Engineer: How does a binder grip a surface where a greasy patch of methionine, valine and phenylalanine lies between a lysine-rich helix and an acidic loop? That is the problem on the UBC core domain of mouse ubiquitin-conjugating enzyme E2 J1.

The target is: PAVKRLMKEAAELKDPTDHYHAQPLEDNLFEWHFTVRGPPDSDFDGGVYHGRIVLPPEYPMKPPSIILLTANGRFEVGKKICLSISGHHPETWQPSWSIRTALLAIIGFMPTKGEGAIGSLDYTPEERRALAKKSQDFCCEGCGSAMKDVLLPLKSGSG

The starting design, an 81-residue minibinder, is: QLSKEEMAARLDGYIAYIEENFESLAARYGEQAVNVLLEYLRAGRNAIGGEPAEERYWMNRMWDYDQDLIEMVEEHKAAQQ

Backbone model:
């Protein structure tokens, strides 16, 4: 049942990490906004990316839809993205998977090649790095989150 | 199958319970999530007695979620000693 599952996942995700956070919108338990940090040692390093996860009423028996809102050079803004790990069909959802699993998949999928897939963008590394820097200033009109305020600071000695 | 009156009474009870126990529920689930759940339940409650199509939609949604709400309340009560 969707409500109990979503409240349990809200408990698991309520405190941001230095890599991801997600929570439901103020007025819709079935629409969540997420923030993920771009993986290190990639064109997305230093980026902070925001998006939407939309849960069907049948969640977790049916998968969420995932949509990026921050310009990133890998995924079209406003388009549903594929969660396929090995090129398998994106509808191979497992009910034991979670919103956290989806966030980790997004992070892992970012540096892979799009190779002309629908919804993929093949921006140059330079363009992606520029978007990564710009992403830090994004502020979501839908939920009001400013990217500078969402994730915990990285624990880096470089000051 | 619950009547509108029975469903309204259940929703009033869930809303009141969550309001009375807001701090402990927020500690468990996060303040944002609990506020969102309250607004969702209030929307369903306010639809009862209103426009027929909206009432029917929300009655079906609340019927689908009633068992989840029972379980969440009972689990919370058990944890409170």
């Amino acid at each position: 049942p969707a409500v109990k599952r979503l409240m349990k996942e809200a408990a698991e995700l309520k405190d941001p990490t230095d890599h991801y956070h997600a929570q439901p919108l103020e007025d819709n338990l079935f629409e969540w906004h997420f923030t993920v940090r771009g993986p290190p040692d990639s064109d997305f390093d230093g980026g902070v990316y925001h998006g939407r996860i939309v849960l069907p009423p049948e969640y977790p028996m049916k998968p969420p839809s995932i949509i990026l809102l921050t310009a990133n050079g890998r995924f079209e803004v406003g388009k549903k993205i594929c969660l396929s790990i090995s090129g398998h069909h994106p509808e191979t959802w497992q009910p034991s998977w979670s919103i956290r699993t989806a966030l980790l998949a997004i992070i892992g999928f970012m540096p892979t090649k799009g190779e002309g897939a629908i919804g993929s963008l093949d921006y140059t590394p330079e363009e992606r790095r520029a978007l990564a820097k710009k992403s830090q200033d994004f502020c979501c009109e839908g939920c009001g989150s400013a990217m500078k305020d969402v994730l915990l600071p990285l624990k880096s000695g470089s000051g | 199958q619950l009547s509108k009156e029975e469903m309204a009474a259940r929703l009033d009870g869930y809303i009141a319970y969550i309001e009375e126990n807001f701090e402990s529920l927020a500690a468990r689930y996060g303040e944002q999530a609990v506020n969102v759940l309250l607004e969702y339940l209030r929307a369903g409650r306010n639809a009862i007695g209103g426009e027929p199509a909206e009432e029917r939609y929300w009655m079906n949604r609340m019927w689908d979620y009633d068992q989840d709400l029972i379980e969440m309340v009972e689990e919370h009560k058990a944890a409170q000693q």

Analyst: Every structure and binding outcome here is computed, not measured. Each mutant is built on the current lead and compared with it.

Engineer: The binder's Phe22, in helix 1, has no steady target contact. Its Asp68, in helix 3, touches target Pro1, Val3 and Lys4, hydrogen-bonding to the backbone of the latter two. Does binding survive phenylalanine 22 to glycine with aspartate 68 to glutamate?

Analyst: No, it is predicted to weaken greatly. No reliable bound arrangement emerges, so contacts cannot explain it. Glycine may destabilise helix 1, or glutamate may fit poorly.

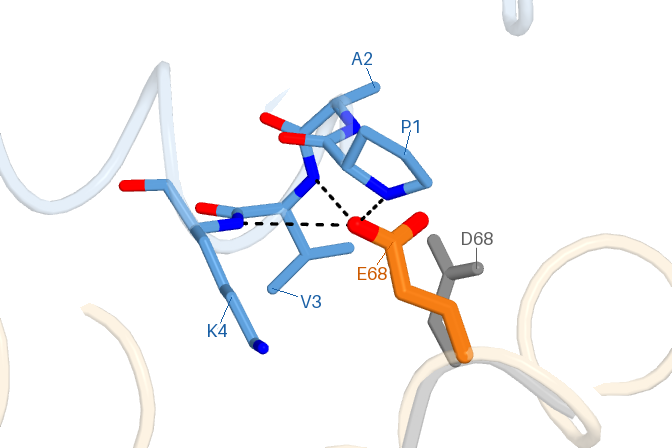
Aspartate 68 to glutamate, with the old binder laid onto the new pose: old side chain gray, new one orange, and target Pro1 through Lys4 blue. The close-ups each come from a single predicted structure, whose polar contacts are dashed; the text goes by what most predictions agree on, which may be fewer bonds.

Engineer: Binder Ala33, in helix 2, rests against target Met7. What happens with alanine 33 to serine?

Analyst: Predicted binding deteriorates sharply, again without a trustworthy placement. A hydroxyl is plausibly costly to bury against methionine.

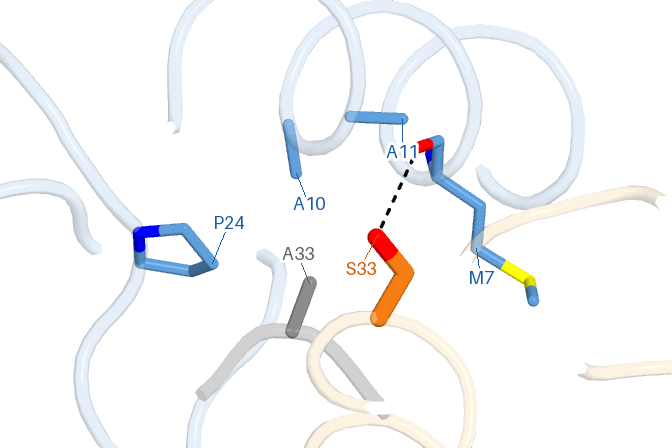
Alanine 33 to serine, beside target Met7, Ala10, Ala11 and Pro24.

Engineer: Binder Val36, in helix 2, meets target Pro24, Glu26, Asn28 and Leu29. With valine 36 to alanine, is binding tightened or loosened?

Analyst: Greatly tightened, by the look of the prediction, and this becomes the current lead. Ala36 keeps target Pro24 and Leu29 and forms a backbone-to-backbone hydrogen bond with Glu26, to which binder Asn35 now bonds too. The smaller side chain probably lets the helix approach the loop.

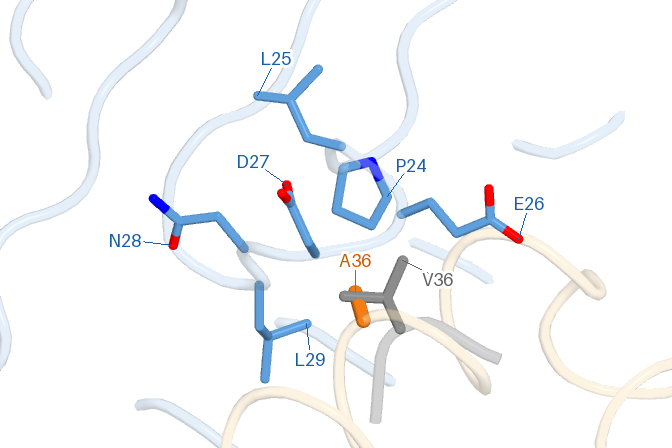
Valine 36 to alanine, against target Pro24 through Leu29.

Engineer: In helix 2, binder Gln32 touches target Gln23 and Glu26, and binder Leu37 touches target Met7. In which direction do glutamine 32 to lysine and leucine 37 to tyrosine push binding?

Analyst: Downward, in the prediction. Both keep their partners and Tyr37 adds target Val3, but binder Met72 leaves target Lys4 and Met7, and binder Asp68 loses its bond to Lys4. The ring may wedge helix 3 away, though either substitution could contribute.

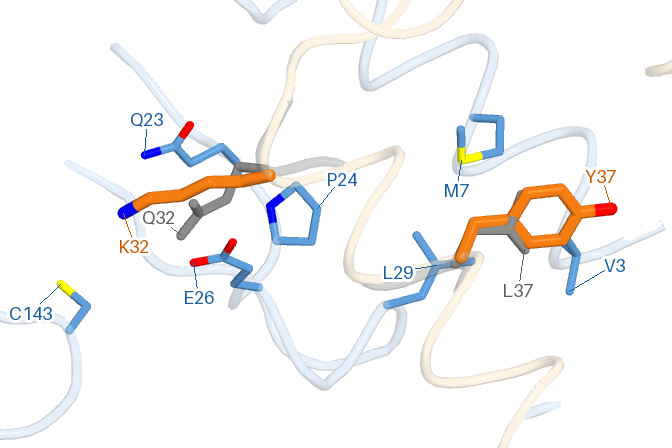
Glutamine 32 to lysine and leucine 37 to tyrosine, near target Val3, Met7, Gln23 and Glu26.

Engineer: Binder Tyr29, in helix 1, leans on target Met7, which binder Val34 in helix 2 only grazes. How do tyrosine 29 to isoleucine and valine 34 to phenylalanine affect the bound state?

Analyst: The modelled bound state is destabilised. Ile29 merely skims the target helix, Phe34 finds no steady partner, and binder Ala33 loses Met7. Poorer cover of that methionine is a likely cause.

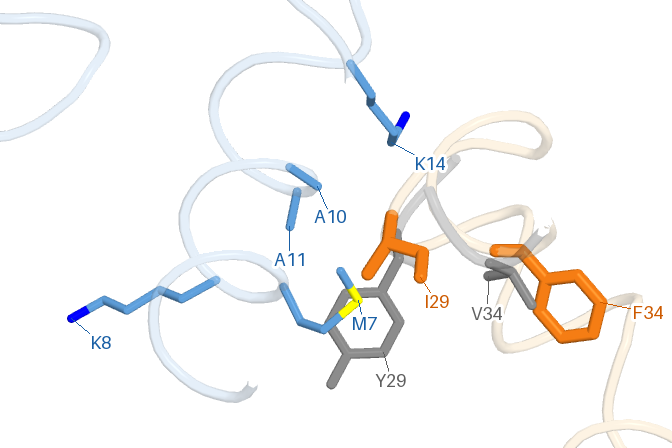
Tyrosine 29 to isoleucine and valine 34 to phenylalanine, near target Met7, Ala10, Ala11 and Lys14.

Engineer: Binder Arg28, in helix 1, brushes target Ala11 and Lys14, while binder Ala43, in helix 2, makes no lasting contact. Does binding survive arginine 28 to valine with alanine 43 to lysine?

Analyst: Yes, and it is predicted to improve, so both join the current lead. Val28 remains peripheral, Lys43 hydrogen-bonds to the backbone of target Asp27, and binder Gln32 gains target Leu25. Adding positive charge near the acidic loop may help, as may removing it near Lys14.

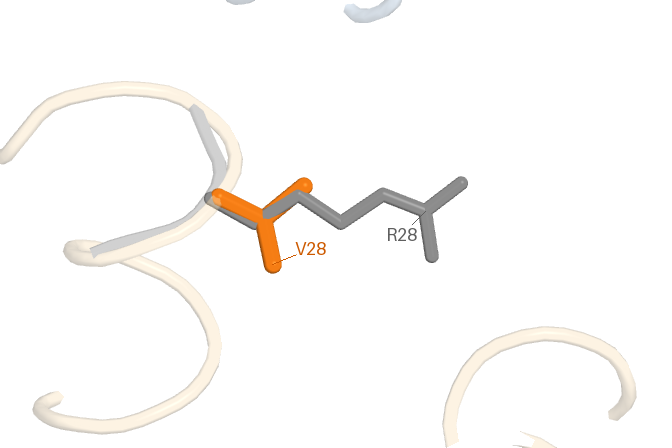
Arginine 28 to valine, with no target residue close enough to draw.

Engineer: Binder Ala36 holds target Pro24, Glu26 and Leu29, and binder Asp68 holds target Pro1, Val3 and Lys4. What happens with alanine 36 to asparagine plus aspartate 68 to leucine?

Analyst: Binding is expected to deteriorate. The binder docks differently, with Leu68 against target His19, Tyr20, Leu104 and Ile107, and Asn36 just reaching target Pro111 and Thr112. Disturbing both backbone anchors presumably makes the original site less attractive.

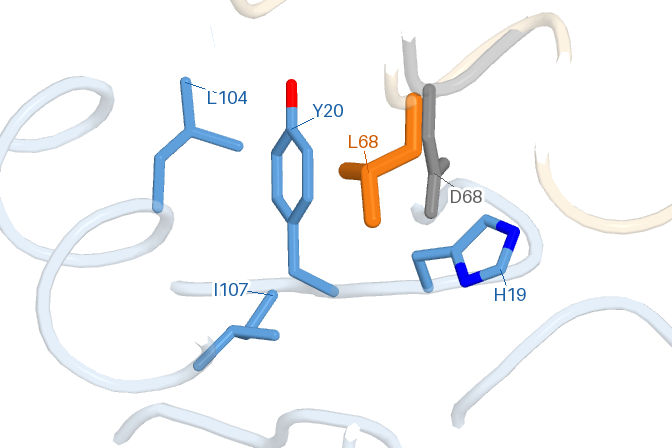
Aspartate 68 to leucine, with the old binder laid onto the new pose, near target His19, Tyr20, Leu104 and Ile107.

Engineer: Binder Leu37 contacts target Met7, and binder Glu71, in helix 3, forms a salt bridge with target Lys4. Do leucine 37 to isoleucine and glutamate 71 to glutamine tighten or loosen binding?

Analyst: They loosen predicted binding severely. Ile37 still meets Met7, but Gln71 offers Lys4 only a hydrogen bond, and binder Met72 slips off that lysine. Lost charge pairing, altered branching at 37, or both could be responsible.

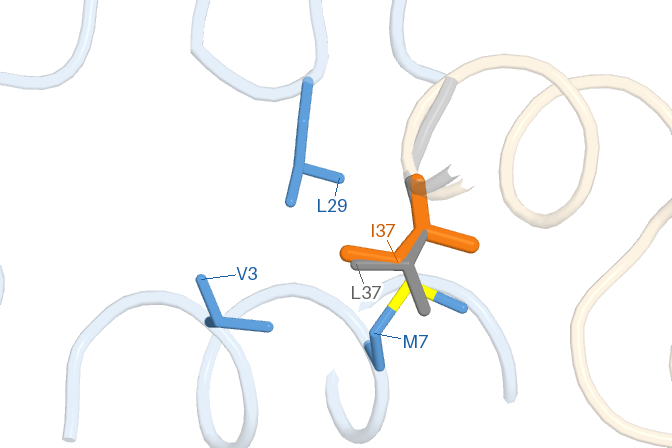
Leucine 37 to isoleucine, among target Val3, Met7 and Leu29.

Engineer: Binder Gly13, in helix 1, has no regular target partner. Which way does glycine 13 to glutamate push binding?

Analyst: Slightly downward, as computed. Glu13 has no partner either, and the scattered gains and losses elsewhere give no clear explanation.

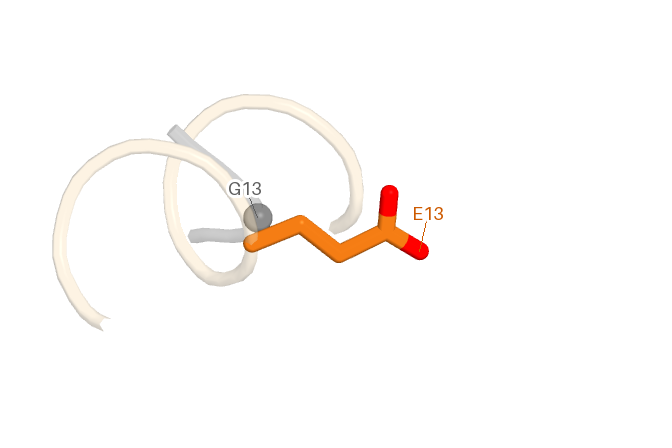
Glycine 13 to glutamate, with no target residue near enough to show.

Engineer: Binder Asp68 bonds to the backbone of target Val3 and Lys4. How would you characterise the impact of aspartate 68 to glutamate alone?

Analyst: The predicted complex is destabilised. Glu68 adds a backbone bond to target Ala2, yet binder Glu71 and Asn35 lose packing against target Lys4 and Glu26, respectively. The shorter aspartate seems to cap the target helix at a spacing that better suits the remaining interface.

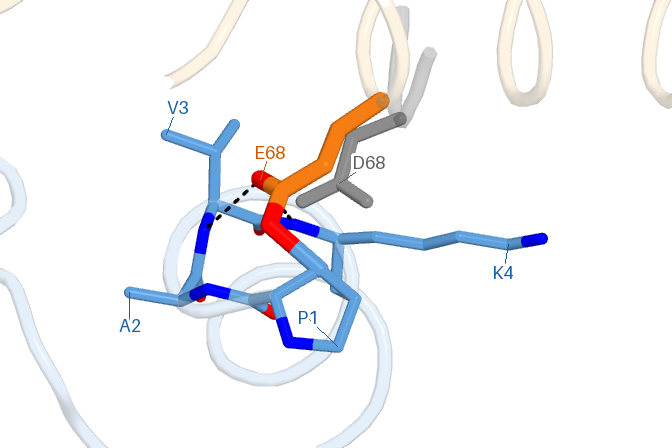
Aspartate 68 to glutamate, beside target Pro1, Ala2, Val3 and Lys4.

Engineer: Binder Glu39, in helix 2, lies against target Asp27, and binder Met72, in helix 3, against target Lys4 and Met7. Does binding survive glutamate 39 to tyrosine with methionine 72 to aspartate?

Analyst: Yes, roughly intact in the prediction, though neither is carried forward. Tyr39 keeps Asp27 and Asp72 forms a salt bridge with Lys4, while binder Ala36 and Lys43 lose their hydrogen bonds to the loop. Gains and losses may cancel.

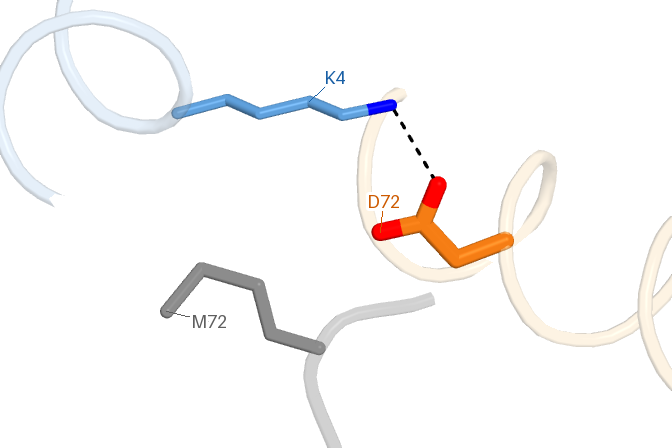
Methionine 72 to aspartate, with the old binder laid onto the new pose, beside target Lys4.

Engineer: Binder Tyr65, in helix 3, touches target Ala2, Val3 and Phe30 and bonds to the backbone of Pro57. What happens with tyrosine 65 to tryptophan?

Analyst: Modelled binding deteriorates. Trp65 retains only Val3 and Phe30, and although binder Arg61 picks up the Pro57 bond, binder Lys43 loses its bond to target Asp27. The larger ring may shift how the binder sits.

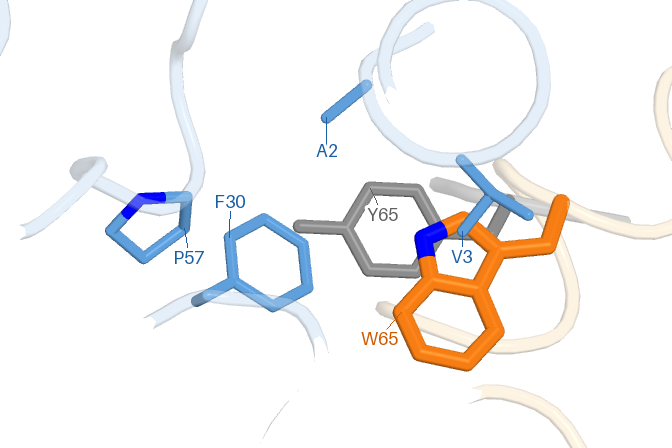
Tyrosine 65 to tryptophan, among target Ala2, Val3, Phe30 and Pro57.

Engineer: Binder Leu37 sits against target Met7. With leucine 37 to tyrosine alone, is binding tightened or loosened?

Analyst: Greatly loosened, going by the prediction. Tyr37 reaches target Val3 as well as Met7, but binder Gln32 loses target Leu25, and binder Lys43 its loop bond. This space apparently suits leucine's shape better than a bulky ring with a hydroxyl.

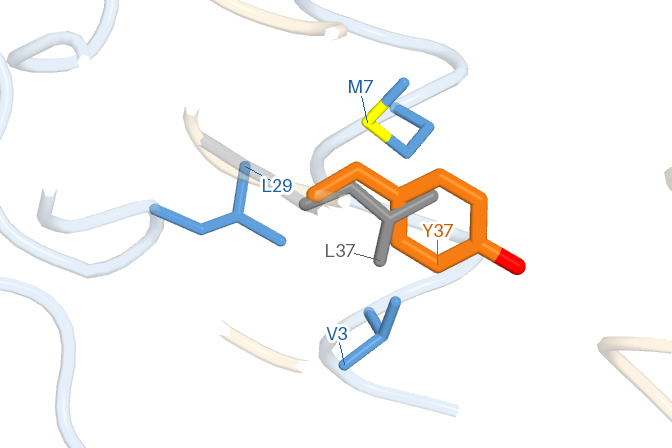
Leucine 37 to tyrosine, among target Val3, Met7 and Leu29.

Engineer: Binder Tyr65 spans target Ala2, Val3, Phe30 and Pro57. In which direction does tyrosine 65 to serine push binding?

Analyst: Upward, as modelled, and this becomes the current lead. Ser65 hardly reaches target Val3, but binder Tyr40, in helix 2, now settles against that valine. Since tryptophan fares worse and serine better, bulk here probably costs more than its contacts return.

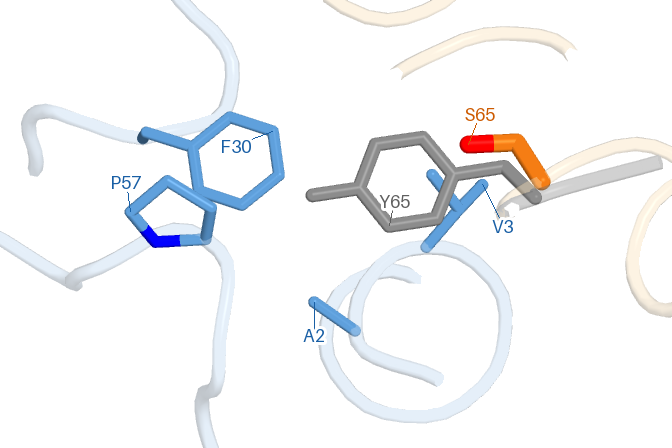
Tyrosine 65 to serine, among target Ala2, Val3, Phe30 and Pro57.

Engineer: Which design comes out best overall?

Analyst: The one combining valine 36 to alanine, arginine 28 to valine, alanine 43 to lysine and tyrosine 65 to serine, predicted to bind far better than the start.

Its sequence is: QLSKEEMAARLDGYIAYIEENFESLAAVYGEQAVNALLEYLRKGRNAIGGEPAEERYWMNRMWDSDQDLIEMVEEHKAAQQ

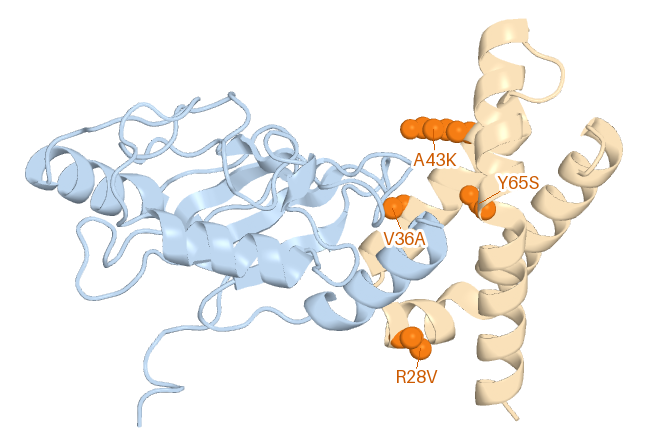
The whole final complex, target pale blue and binder pale orange, with side chains that differ from the start as orange spheres.

Engineer: What does this target want from a binder?

Analyst: The predictions favor nonpolar cover for target Met7, supplied by binder Tyr29, Ala33 and Leu37, with binder Tyr40 over target Val3 and Phe30. At the start of the target helix, they favor a short acid, binder Asp68, bonding to the backbone, and binder Glu71 and Glu75 pairing with target Lys4. Along the acidic loop, they favor a small residue at binder position 36, flanked by hydrogen bonds from binder Gln32, Asn35 and Lys43, although the benefit of Lys43 appears only together with Val28.

They disfavor serine at binder position 33, tyrosine at 37, a longer acid at 68 and large rings at 65. Replacing binder Tyr29 or neutralising Glu71 also looks risky, though that evidence comes from paired substitutions. At 36 and 65, the predictions prefer a smaller side chain that touches less itself while other binder residues gain contact.